Q: The target is ribose-5-phosphate isomerase from Candidatus Nomurabacteria, possibly just one domain of it.
Target sequence: MLSKLEKLLNSMKIFIGTDHAGYVLKEKLMSSLKAQGYEIIDKGAYEYNEGDDYPDFVVPVAREVYKDPNNVKGIILGATGEGEAITANKFPHIRAVAYYGQSKCIVDDEADIIVRSRQHNNTNILSLGARYLTEETMMKAVDLWLNTPFSEGERHIRRLGKIDQIRIND
Starting binder: MSDDDDELSYEELKELLKEYYGPKAANVVDEDGENTFEEFLESLYRYYQALENGEPSDKYAQEAHKKKRKFKKILRKQGIIPKQ

In silico complex, binder last:
Amino acid sequence: MLSKLEKLLNSMKIFIGTDHAGYVLKEKLMSSLKAQGYEIIDKGAYEYNEGDDYPDFVVPVAREVYKDPNNVKGIILGATGEGEAITANKFPHIRAVAYYGQSKCIVDDEADIIVRSRQHNNTNILSLGARYLTEETMMKAVDLWLNTPFSEGERHIRRLGKIDQIRIND
Amino acid sequence: MSDDDDELSYEELKELLKEYYGPKAANVVDEDGENTFEEFLESLYRYYQALENGEPSDKYAQEAHKKKRKFKKILRKQGIIPKQ
């Protein structure tokens, strides 16, 4: 009984981490989300340290999301977000998307990549490239990502299932 | 499939939530007289049911987040829980 409530409430938490490159933006992000009433769990870095390494802050976030990857969300920040996303995507069932700005779609007027990452890929970690984002553009991306549901389309569920079944000589 | 006998009822969830936030939280109203604890509870229960039934749940999660944010904001304003 109580454990079901705790799991349900835990699914409503957002876990955040960054190396030094995203440190200033992380503080601004957390302040904004807390003011909106979100429950934020800070996984570091807790101080600016120019010599730190991003995997040390990505892994603690990914571990929390891994406990319930269909319901728990994480946000990580780094210089470009690419190394952070690569690291997070080493965890089974983690679907991290890197974001450092929207390129123009050349085929049609597609929705923002952030929106599609939620609708089609059920992304559970957003990896922000702090050196490419202002506070304003970061907050717009985060707001879109947090408020866009997974579409639950049959083809998307099927494709994600194929990703989850990848095995390499285990 | 989840089909176990220990699914939470609405009343069970209500009592657990009262235990979690304390009994004073259950009677807090906003400036329009709406009971924000009950609004949060209703949205949380719908989210819980969607999860238990294997139904699309993200829209229910978003509504529950919205109601939780409103509820906790009022609790902080009235000093029932500490400020952030």
């Amino acid at each position: 009984m109580l454990s079901k409530l705790e799991k349900l409430l835990n699914s409503m938490k957002i876990f955040i981490g960054t190396d030094h490159a995203g440190y200033v933006l992380k503080e601004k992000l957390m302040s904004s989300l807390k003011a909106q009433g979100y429950e934020i769990i800070d996984k570091g870095a807790y101080e600016y340290n120019e010599g730190d390494d991003y995997p040390d802050f990505v892994v603690p976030v990914a571990r929390e999301v891994y406990k319930d990857p269909n319901n728990v969300k994480g946000i990580i920040l780094g210089a470009t977000g690419e190394g952070e996303a690569i690291t997070a995507n080493k965890f089974p069932h983690i679907r991290a998307v890197a974001y450092y700005g929207q390129s123009k779609c050349i085929v049609d007027d597609e929705a923002d990549i952030i929106v599609r990452s939620r609708q089609h890929n059920n992304t559970n970690i957003l990896s922000l490239g702090a050196r490419y984002l202002t506070e304003e553009t970061m907050m717009k991306a985060v707001d879109l990502w947090l408020n866009t549901p997974f579409s639950e389309g049959e083809r998307h569920i099927r494709r994600l299932g194929k990703i989850d079944q990848i095995r390499i000589n285990d | 499939m989840s089909d176990d006998d220990d699914e939470l009822s609405y009343e069970e969830l209500k009592e657990l939530l009262k235990e979690y936030y304390g009994p004073k939280a259950a009677n807090v109203v906003d400036e329009d007289g709406e009971n924000t604890f009950e609004e949060f509870l209703e949205s949380l229960y719908r989210y819980y049911q969607a999860l238990e039934n294997g139904e699309p749940s993200d829209k229910y999660a978003q509504e529950a987040h919205k109601k939780k944010r409103k509820f906790k904001k009022i609790l902080r304003k009235q000093g029932i829980i500490p400020k952030q």
Every structure and every verdict on binding here is computed by a structure prediction model; nothing is measured in a lab. Take the starting binder as the first baseline. Would Y47F/A64I, one substitution in helix 3 and one in helix 4, leave it binding the target any differently?

A: Yes, much more weakly, by prediction. In the baseline, binder Y47 lies against target L8 and hydrogen-bonds to target S11, while A64 only grazes target M12. Phenylalanine keeps the ring but has no hydroxyl, so losing that bond may be part of the cost. The model finds no clear placement for the variant, so the two substitutions can't be told apart. The baseline stays.

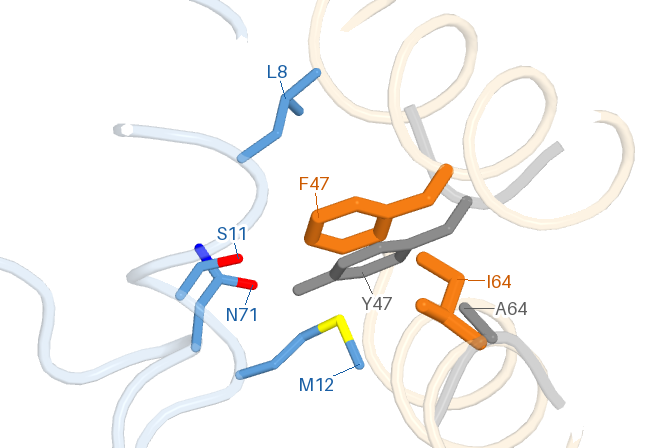
Close-up of Y47F/A64I with target residues L8, S11, M12 and N71; the old side chain is gray, the new one orange and the target blue. Only one of the repeated predictions is pictured each time, with dashes for its possible hydrogen bonds; some don't hold up in repeat predictions, and the text doesn't count them.

Q: Should D4Y/L44V go into the affinity-maturation round? D4 is in the loop at the binder's start, L44 in helix 3.

A: No; it is predicted to undermine binding badly. D4 has no lasting contact with the target, but L44 packs against target L8. Valine is smaller than leucine and may fill that greasy spot less well. That is only an inference, because D4Y came along and the variant's placement is too uncertain to show new contacts. The baseline stays.

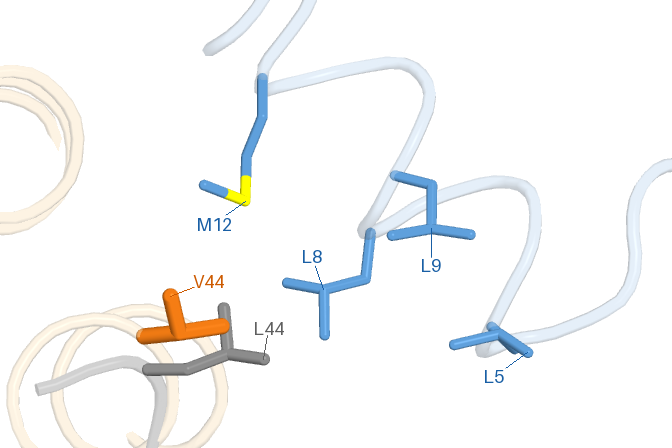
Close-up of L44V beside target residues L5, L8, L9 and M12.

Q: Does L44Y, on its own, bring about stronger binding than that of the baseline?

A: No, predicted binding weakens greatly. This time the loss belongs to position 44 alone. Tyrosine is bulkier than leucine and carries a polar hydroxyl, which probably suits the oily surface around target L8 poorly. Again the model offers no trustworthy placement, so the new contacts can't be read. The baseline stays.

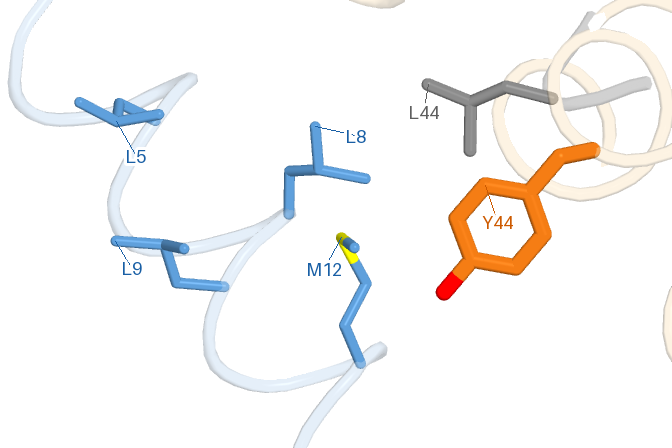
Close-up of L44Y beside target residues L5, L8, L9 and M12.

Q: Label the L16F/K59E variant as gain, loss or neutral with respect to binding. L16 is in helix 1, K59 in helix 4.

A: Loss, by prediction, though not among the heaviest. L16 touches target M1, L2 and L5 in the baseline, and K59 only brushes target P149. Phenylalanine is still hydrophobic, but larger and flat, so it may not fit where leucine did. K59E also reverses a charge, and with no clear placement the blame can't be divided. The baseline stays.

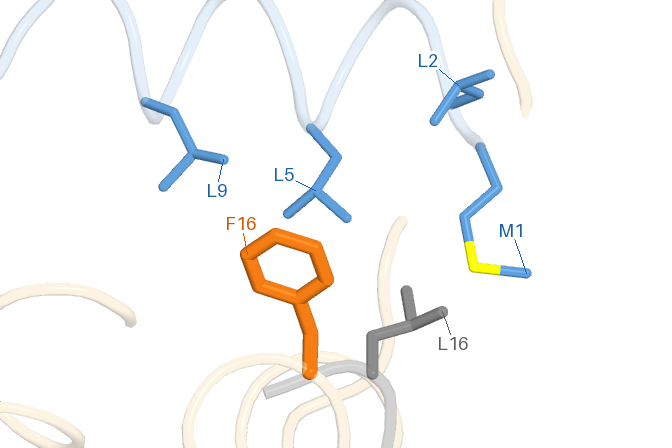
Close-up of L16F beside target residues M1, L2, L5 and L9.

Q: Would Q62R, in helix 4, leave the binder binding the target any differently from the baseline?

A: Yes, far more strongly, by prediction, and the variant becomes the baseline. Q62 had hydrogen-bonded to the backbone of target L146 and packed on target N147 and P149. R62 instead lies along target Q36, G37 and Y38 and hydrogen-bonds to Y38; its longer, charged side chain plausibly helps it reach them. The whole binder also shifts. Y47 gains target M12 and a bond to the backbone of S11, and L44 gains target L9, while D58 gives up its salt bridge with target R118. The benefit may come from the new pose as much as from the arginine itself.

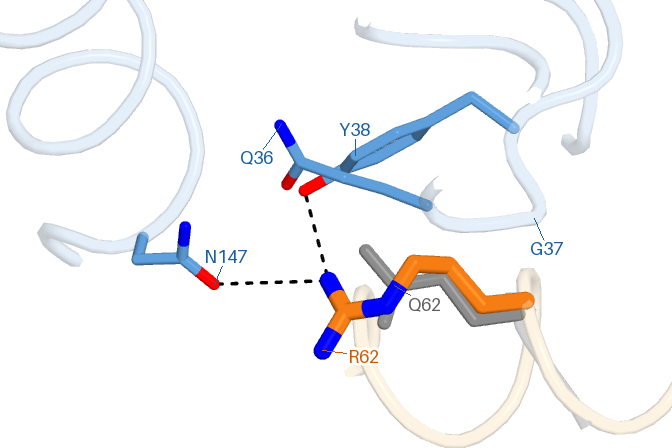
Close-up of Q62R beside target residues Q36, G37, Y38 and N147, with the old binder laid onto the new pose.

Q: Should D6E/D58N go into the affinity-maturation round? D6 is in the first loop, D58 in helix 4.

A: Yes; it is predicted to boost binding, and it becomes the baseline. Position 6 bonds to target K4 through its backbone before and after. The visible change is at 58: D58 merely skimmed target L146 and N147, whereas N58 hydrogen-bonds to N147 and to the backbone of L146. An uncharged amide can both give and accept hydrogen bonds, which may suit this polar patch. That points to D58N, but the pair was not separated.

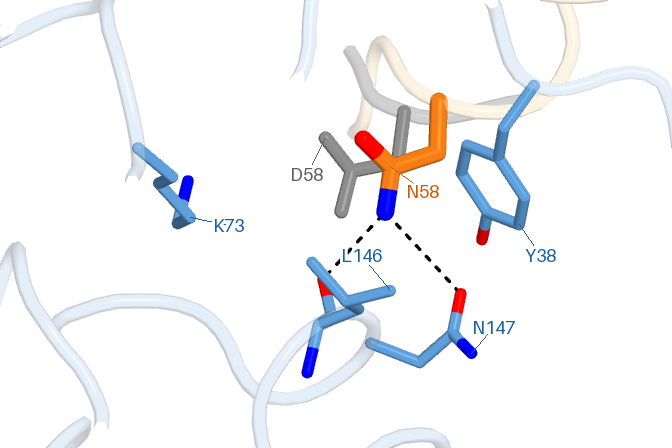
Close-up of D58N beside target residues Y38, K73, L146 and N147.

Q: Does E6D/L16I, which puts the original aspartate back in the loop and alters helix 1, bring about stronger binding than that of the baseline?

A: No, predicted binding weakens greatly. D6 loses the backbone bond to target K4 and scarcely touches it. I16 holds target L5 and gains L2 but gives up M1, and neighboring E19 loses L2. Isoleucine is as greasy as leucine but branched differently, so shape may matter here. Which substitution does the harm is unresolved. The baseline stays.

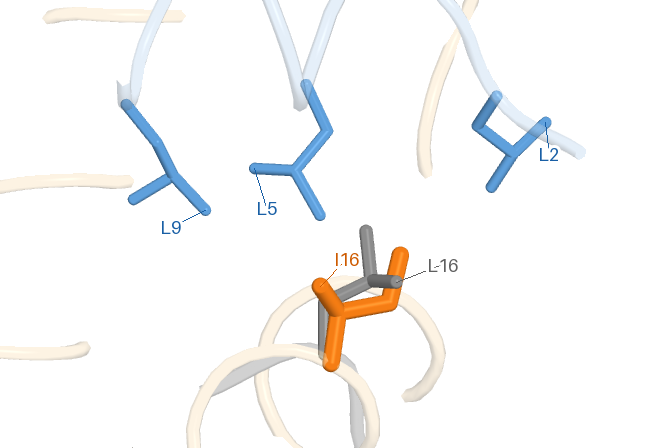
Close-up of L16I beside target residues L2, L5 and L9, with the old binder laid onto the new pose.

Q: Label the R62L variant as gain, loss or neutral with respect to binding.

A: Loss, a large one by prediction, and a single substitution accounts for it. R62 packs on target G37 and Y38; L62 sits on target N147 and P149 instead, and the binder shifts. N58 picks up hydrogen bonds to target E152 and Y47 one to target N71, yet L44 loses L9 and Y20 loses L2. Leucine is shorter, uncharged and unable to hydrogen-bond, so it probably can't replace arginine beside Y38. The baseline stays.

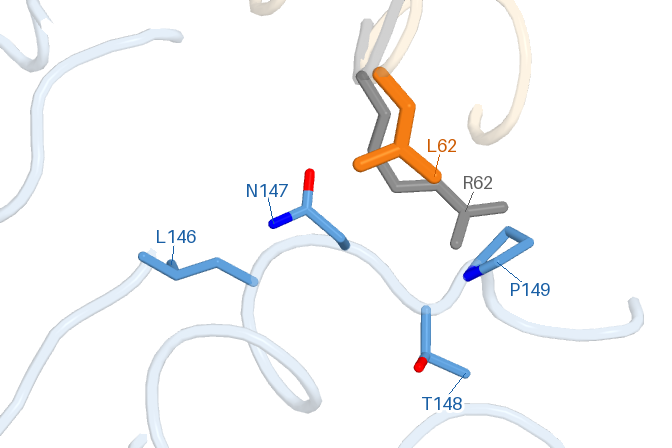
Close-up of R62L beside target residues L146, N147, T148 and P149, with the old binder laid onto the new pose.

Q: Would A61M/R69M, two substitutions in helix 4, leave the binder binding the target any differently from the baseline?

A: Yes, more strongly, by prediction, and the variant becomes the baseline. A61 hardly reaches target M12, while M61 packs on both M12 and Y38. Methionine is long, flexible and hydrophobic, which likely lets it cover more surface than alanine. N58 also gains a hydrogen bond to Y38. Position 69 has no lasting contact either way, so the contacts favor A61M as the source, though neither substitution was tried alone.

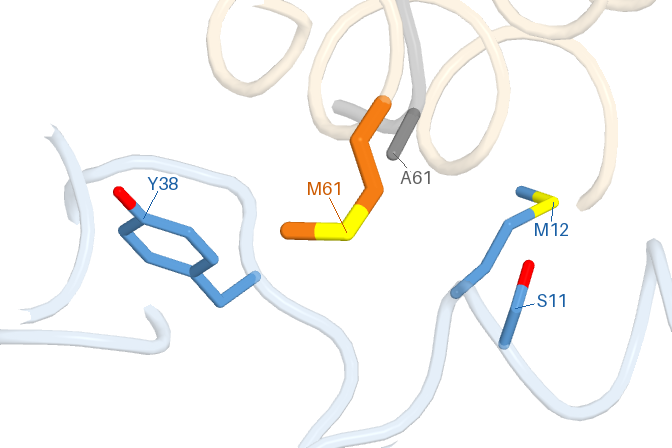
Close-up of A61M beside target residues S11, M12 and Y38.

Q: Should E7P/Q78E go into the affinity-maturation round? E7 is in the first loop, Q78 near the end of helix 4.

A: Optional; predicted binding is essentially unaffected. Neither position holds on to the target before or after, which fits the result. The baseline stays.

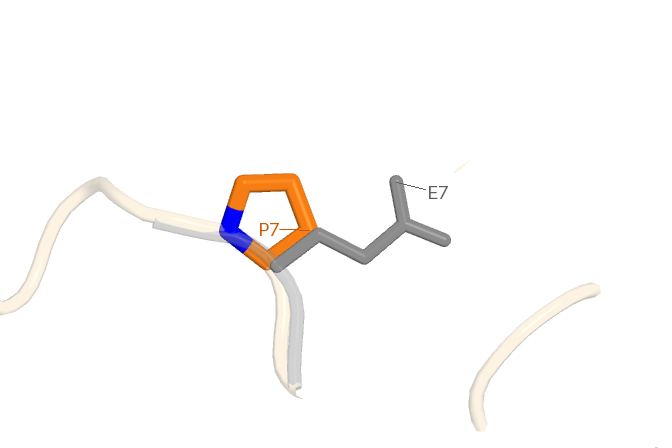
Close-up of E7P, with no target residue close enough to be drawn.

Q: Does E19R/R62M, in helices 1 and 4, bring about stronger binding than that of the baseline?

A: No, predicted binding weakens greatly. M62 still packs on target Q36, G37 and Y38, but the hydrogen bonds from R62 to Y38 and to the backbone of Q36 are gone. Methionine can cover that surface without replacing those polar contacts, a likely reason for the loss. E19R reverses a charge while only grazing target L2, so its share remains unknown. The baseline stays.

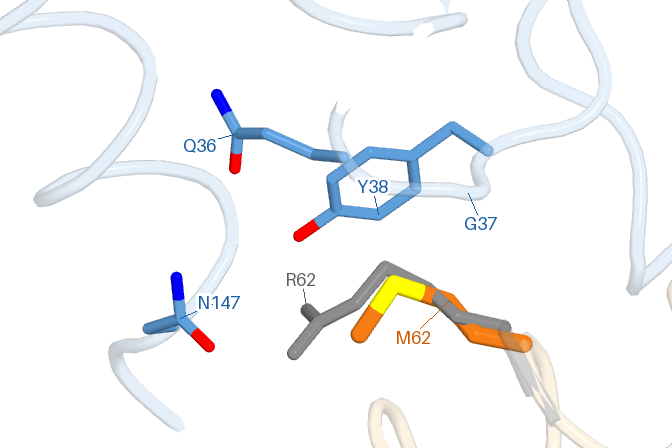
Close-up of R62M beside target residues Q36, G37, Y38 and N147.

Q: Label the S43A variant, in helix 3, as gain, loss or neutral with respect to binding.

A: Neutral, by prediction. Neither serine nor alanine at 43 makes a lasting contact with the target, so little was at stake. The baseline stays.

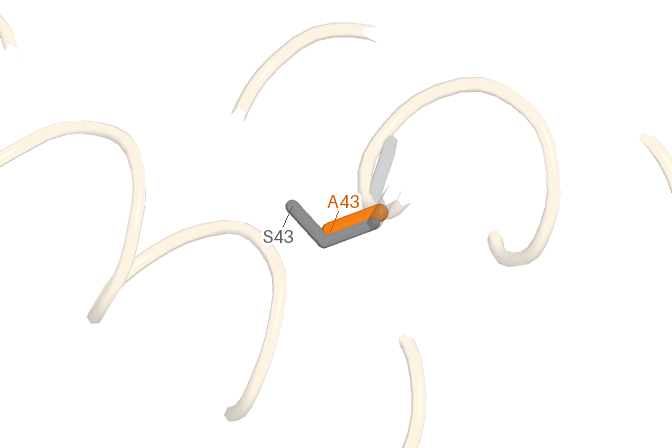
Close-up of S43A, with no target residue close enough to be drawn.

Q: Would L16F/N58D leave the binder binding the target any differently from the baseline?

A: Yes, far more weakly, by prediction. F16 keeps only target L5, losing M1 and L2, and Y20 loses L2 as well. D58 still hydrogen-bonds to target Y38 and N147, but not to the backbone of L146. Both changes could hurt: a bulky ring in a leucine's place, and a negative charge where a neutral amide sat. The baseline stays.

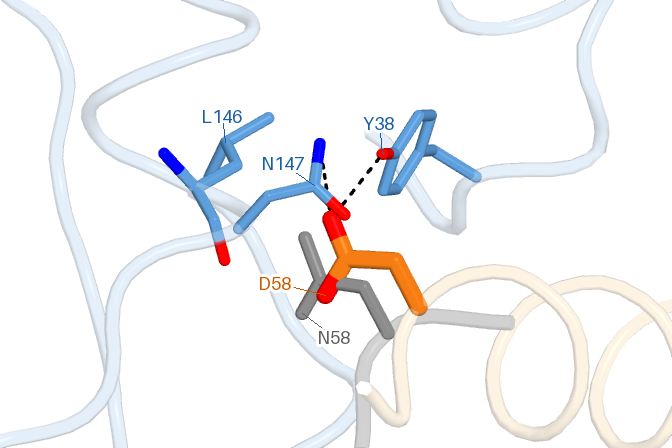
Close-up of N58D beside target residues Y38, L146 and N147.

Q: Should M1F, at the binder's first residue, go into the affinity-maturation round?

A: Optional; predicted binding is about the same. M1 has no steady contact, whereas F1 packs on target K7, L8 and N71. The contacts don't explain why this added packing brings no benefit. The baseline stays.

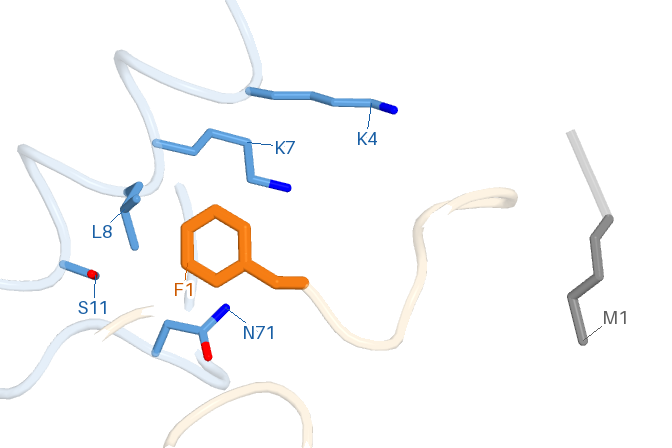
Close-up of M1F beside target residues K4, K7, L8, S11 and N71, with the old binder laid onto the new pose.

Q: Does M1F/E38D, the second substitution being in helix 3, bring about stronger binding than that of the baseline?

A: No; predicted binding matches the baseline. Here F1 finds no steady contact, and neither does D38. N58 loses its packing on target N147 and R62 its packing on Q36, with no visible penalty. The baseline stays.

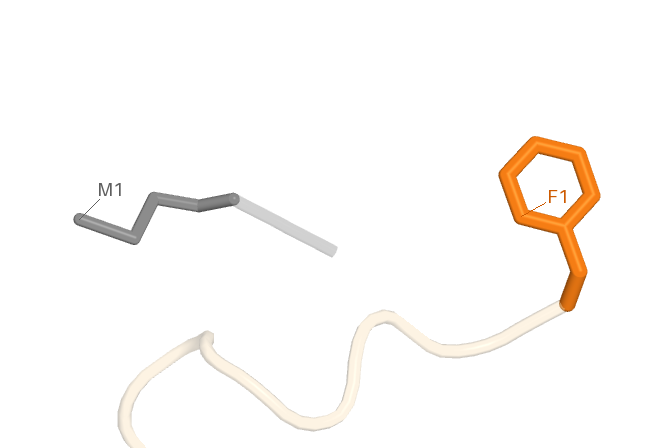
Close-up of M1F as modelled together with E38D, with the old binder laid onto the new pose and no target residue close enough to be drawn.

Q: Label the Y20K/N58E variant, in helices 1 and 4, as gain, loss or neutral with respect to binding.

A: Loss, by prediction. K20 forms a salt bridge with target E6 and still packs on L5 and L9, but gives up L2. E58 keeps only its packing on target N147, losing the hydrogen bonds to Y38 and to the backbone of L146. Glutamate is longer than asparagine and negatively charged, so it may fit that spot poorly. The two effects can't be separated. The baseline stays.

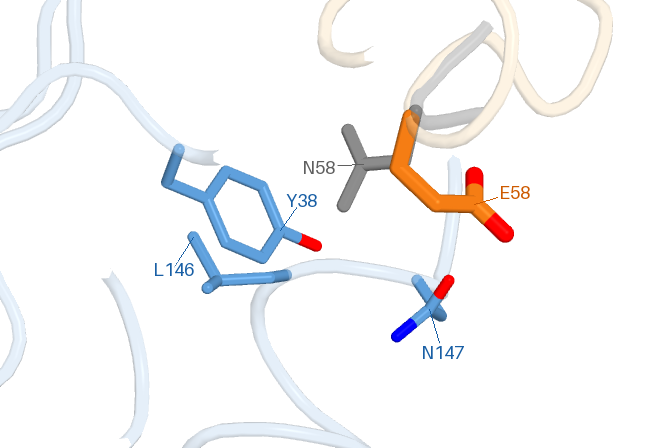
Close-up of N58E beside target residues Y38, L146 and N147.

Q: Would S2D, in the first loop, leave the binder binding the target any differently from the baseline?

A: No, essentially no differently, by prediction. Position 2 has no steady contact with either residue, so the added charge has little to act on. The baseline stays.

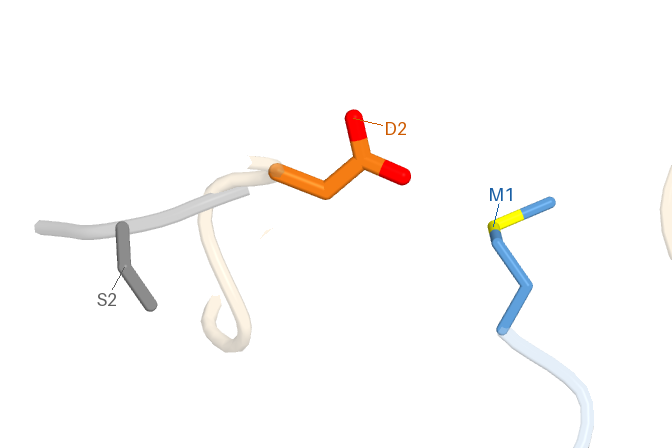
Close-up of S2D beside target residue M1, with the old binder laid onto the new pose.

Q: Which design is the overall best?

A: The one carrying D6E, D58N, A61M, Q62R and R69M, predicted to bind far more strongly than the starting binder.
Final binder: MSDDDEELSYEELKELLKEYYGPKAANVVDEDGENTFEEFLESLYRYYQALENGEPSNKYMREAHKKKMKFKKILRKQGIIPKQ

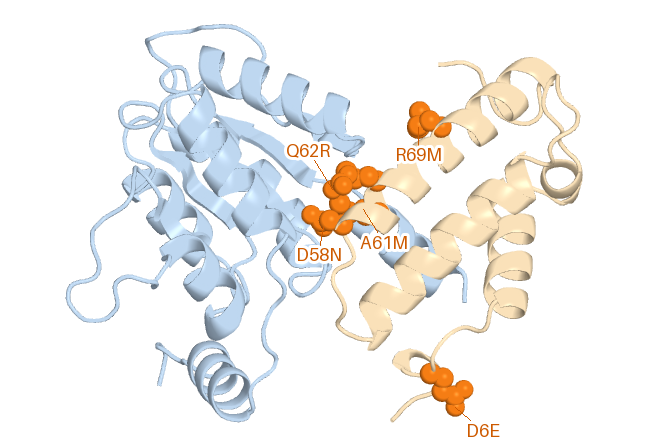
The whole final complex, target pale blue and binder pale orange, with the side chains that differ from the start as orange spheres.

Q: What does this target want from a binder?

A: The predictions favor a greasy face from helices 1 and 3 against the target's leucine-rich first helix, with polar contacts from helix 4 beside it. Position 44 wants leucine: tyrosine alone fails there, and valine fails in company. Leucine also looks best at 16, since phenylalanine and isoleucine both lose, though always alongside another substitution. Tyrosine is the safer choice at 20 and 47, each challenged only in a pair.

In helix 4, position 62 has the clearest lesson. Arginine beats glutamine and leucine in single swaps, and methionine also loses, though in a pair. It wants a long side chain that can both pack and hydrogen-bond around target Q36 to Y38. Position 58 seems to prefer a neutral asparagine to an acid, and 61 a long hydrophobic side chain, but both rest on paired substitutions.

What to avoid is trimming or swelling the leucine contacts, or trading R62 for a purely greasy side chain. Changes at 2, 43 and the pair 7 and 78, away from steady contact, look tolerated but offer no predicted gain. Nor does new contact guarantee one, as F1 shows.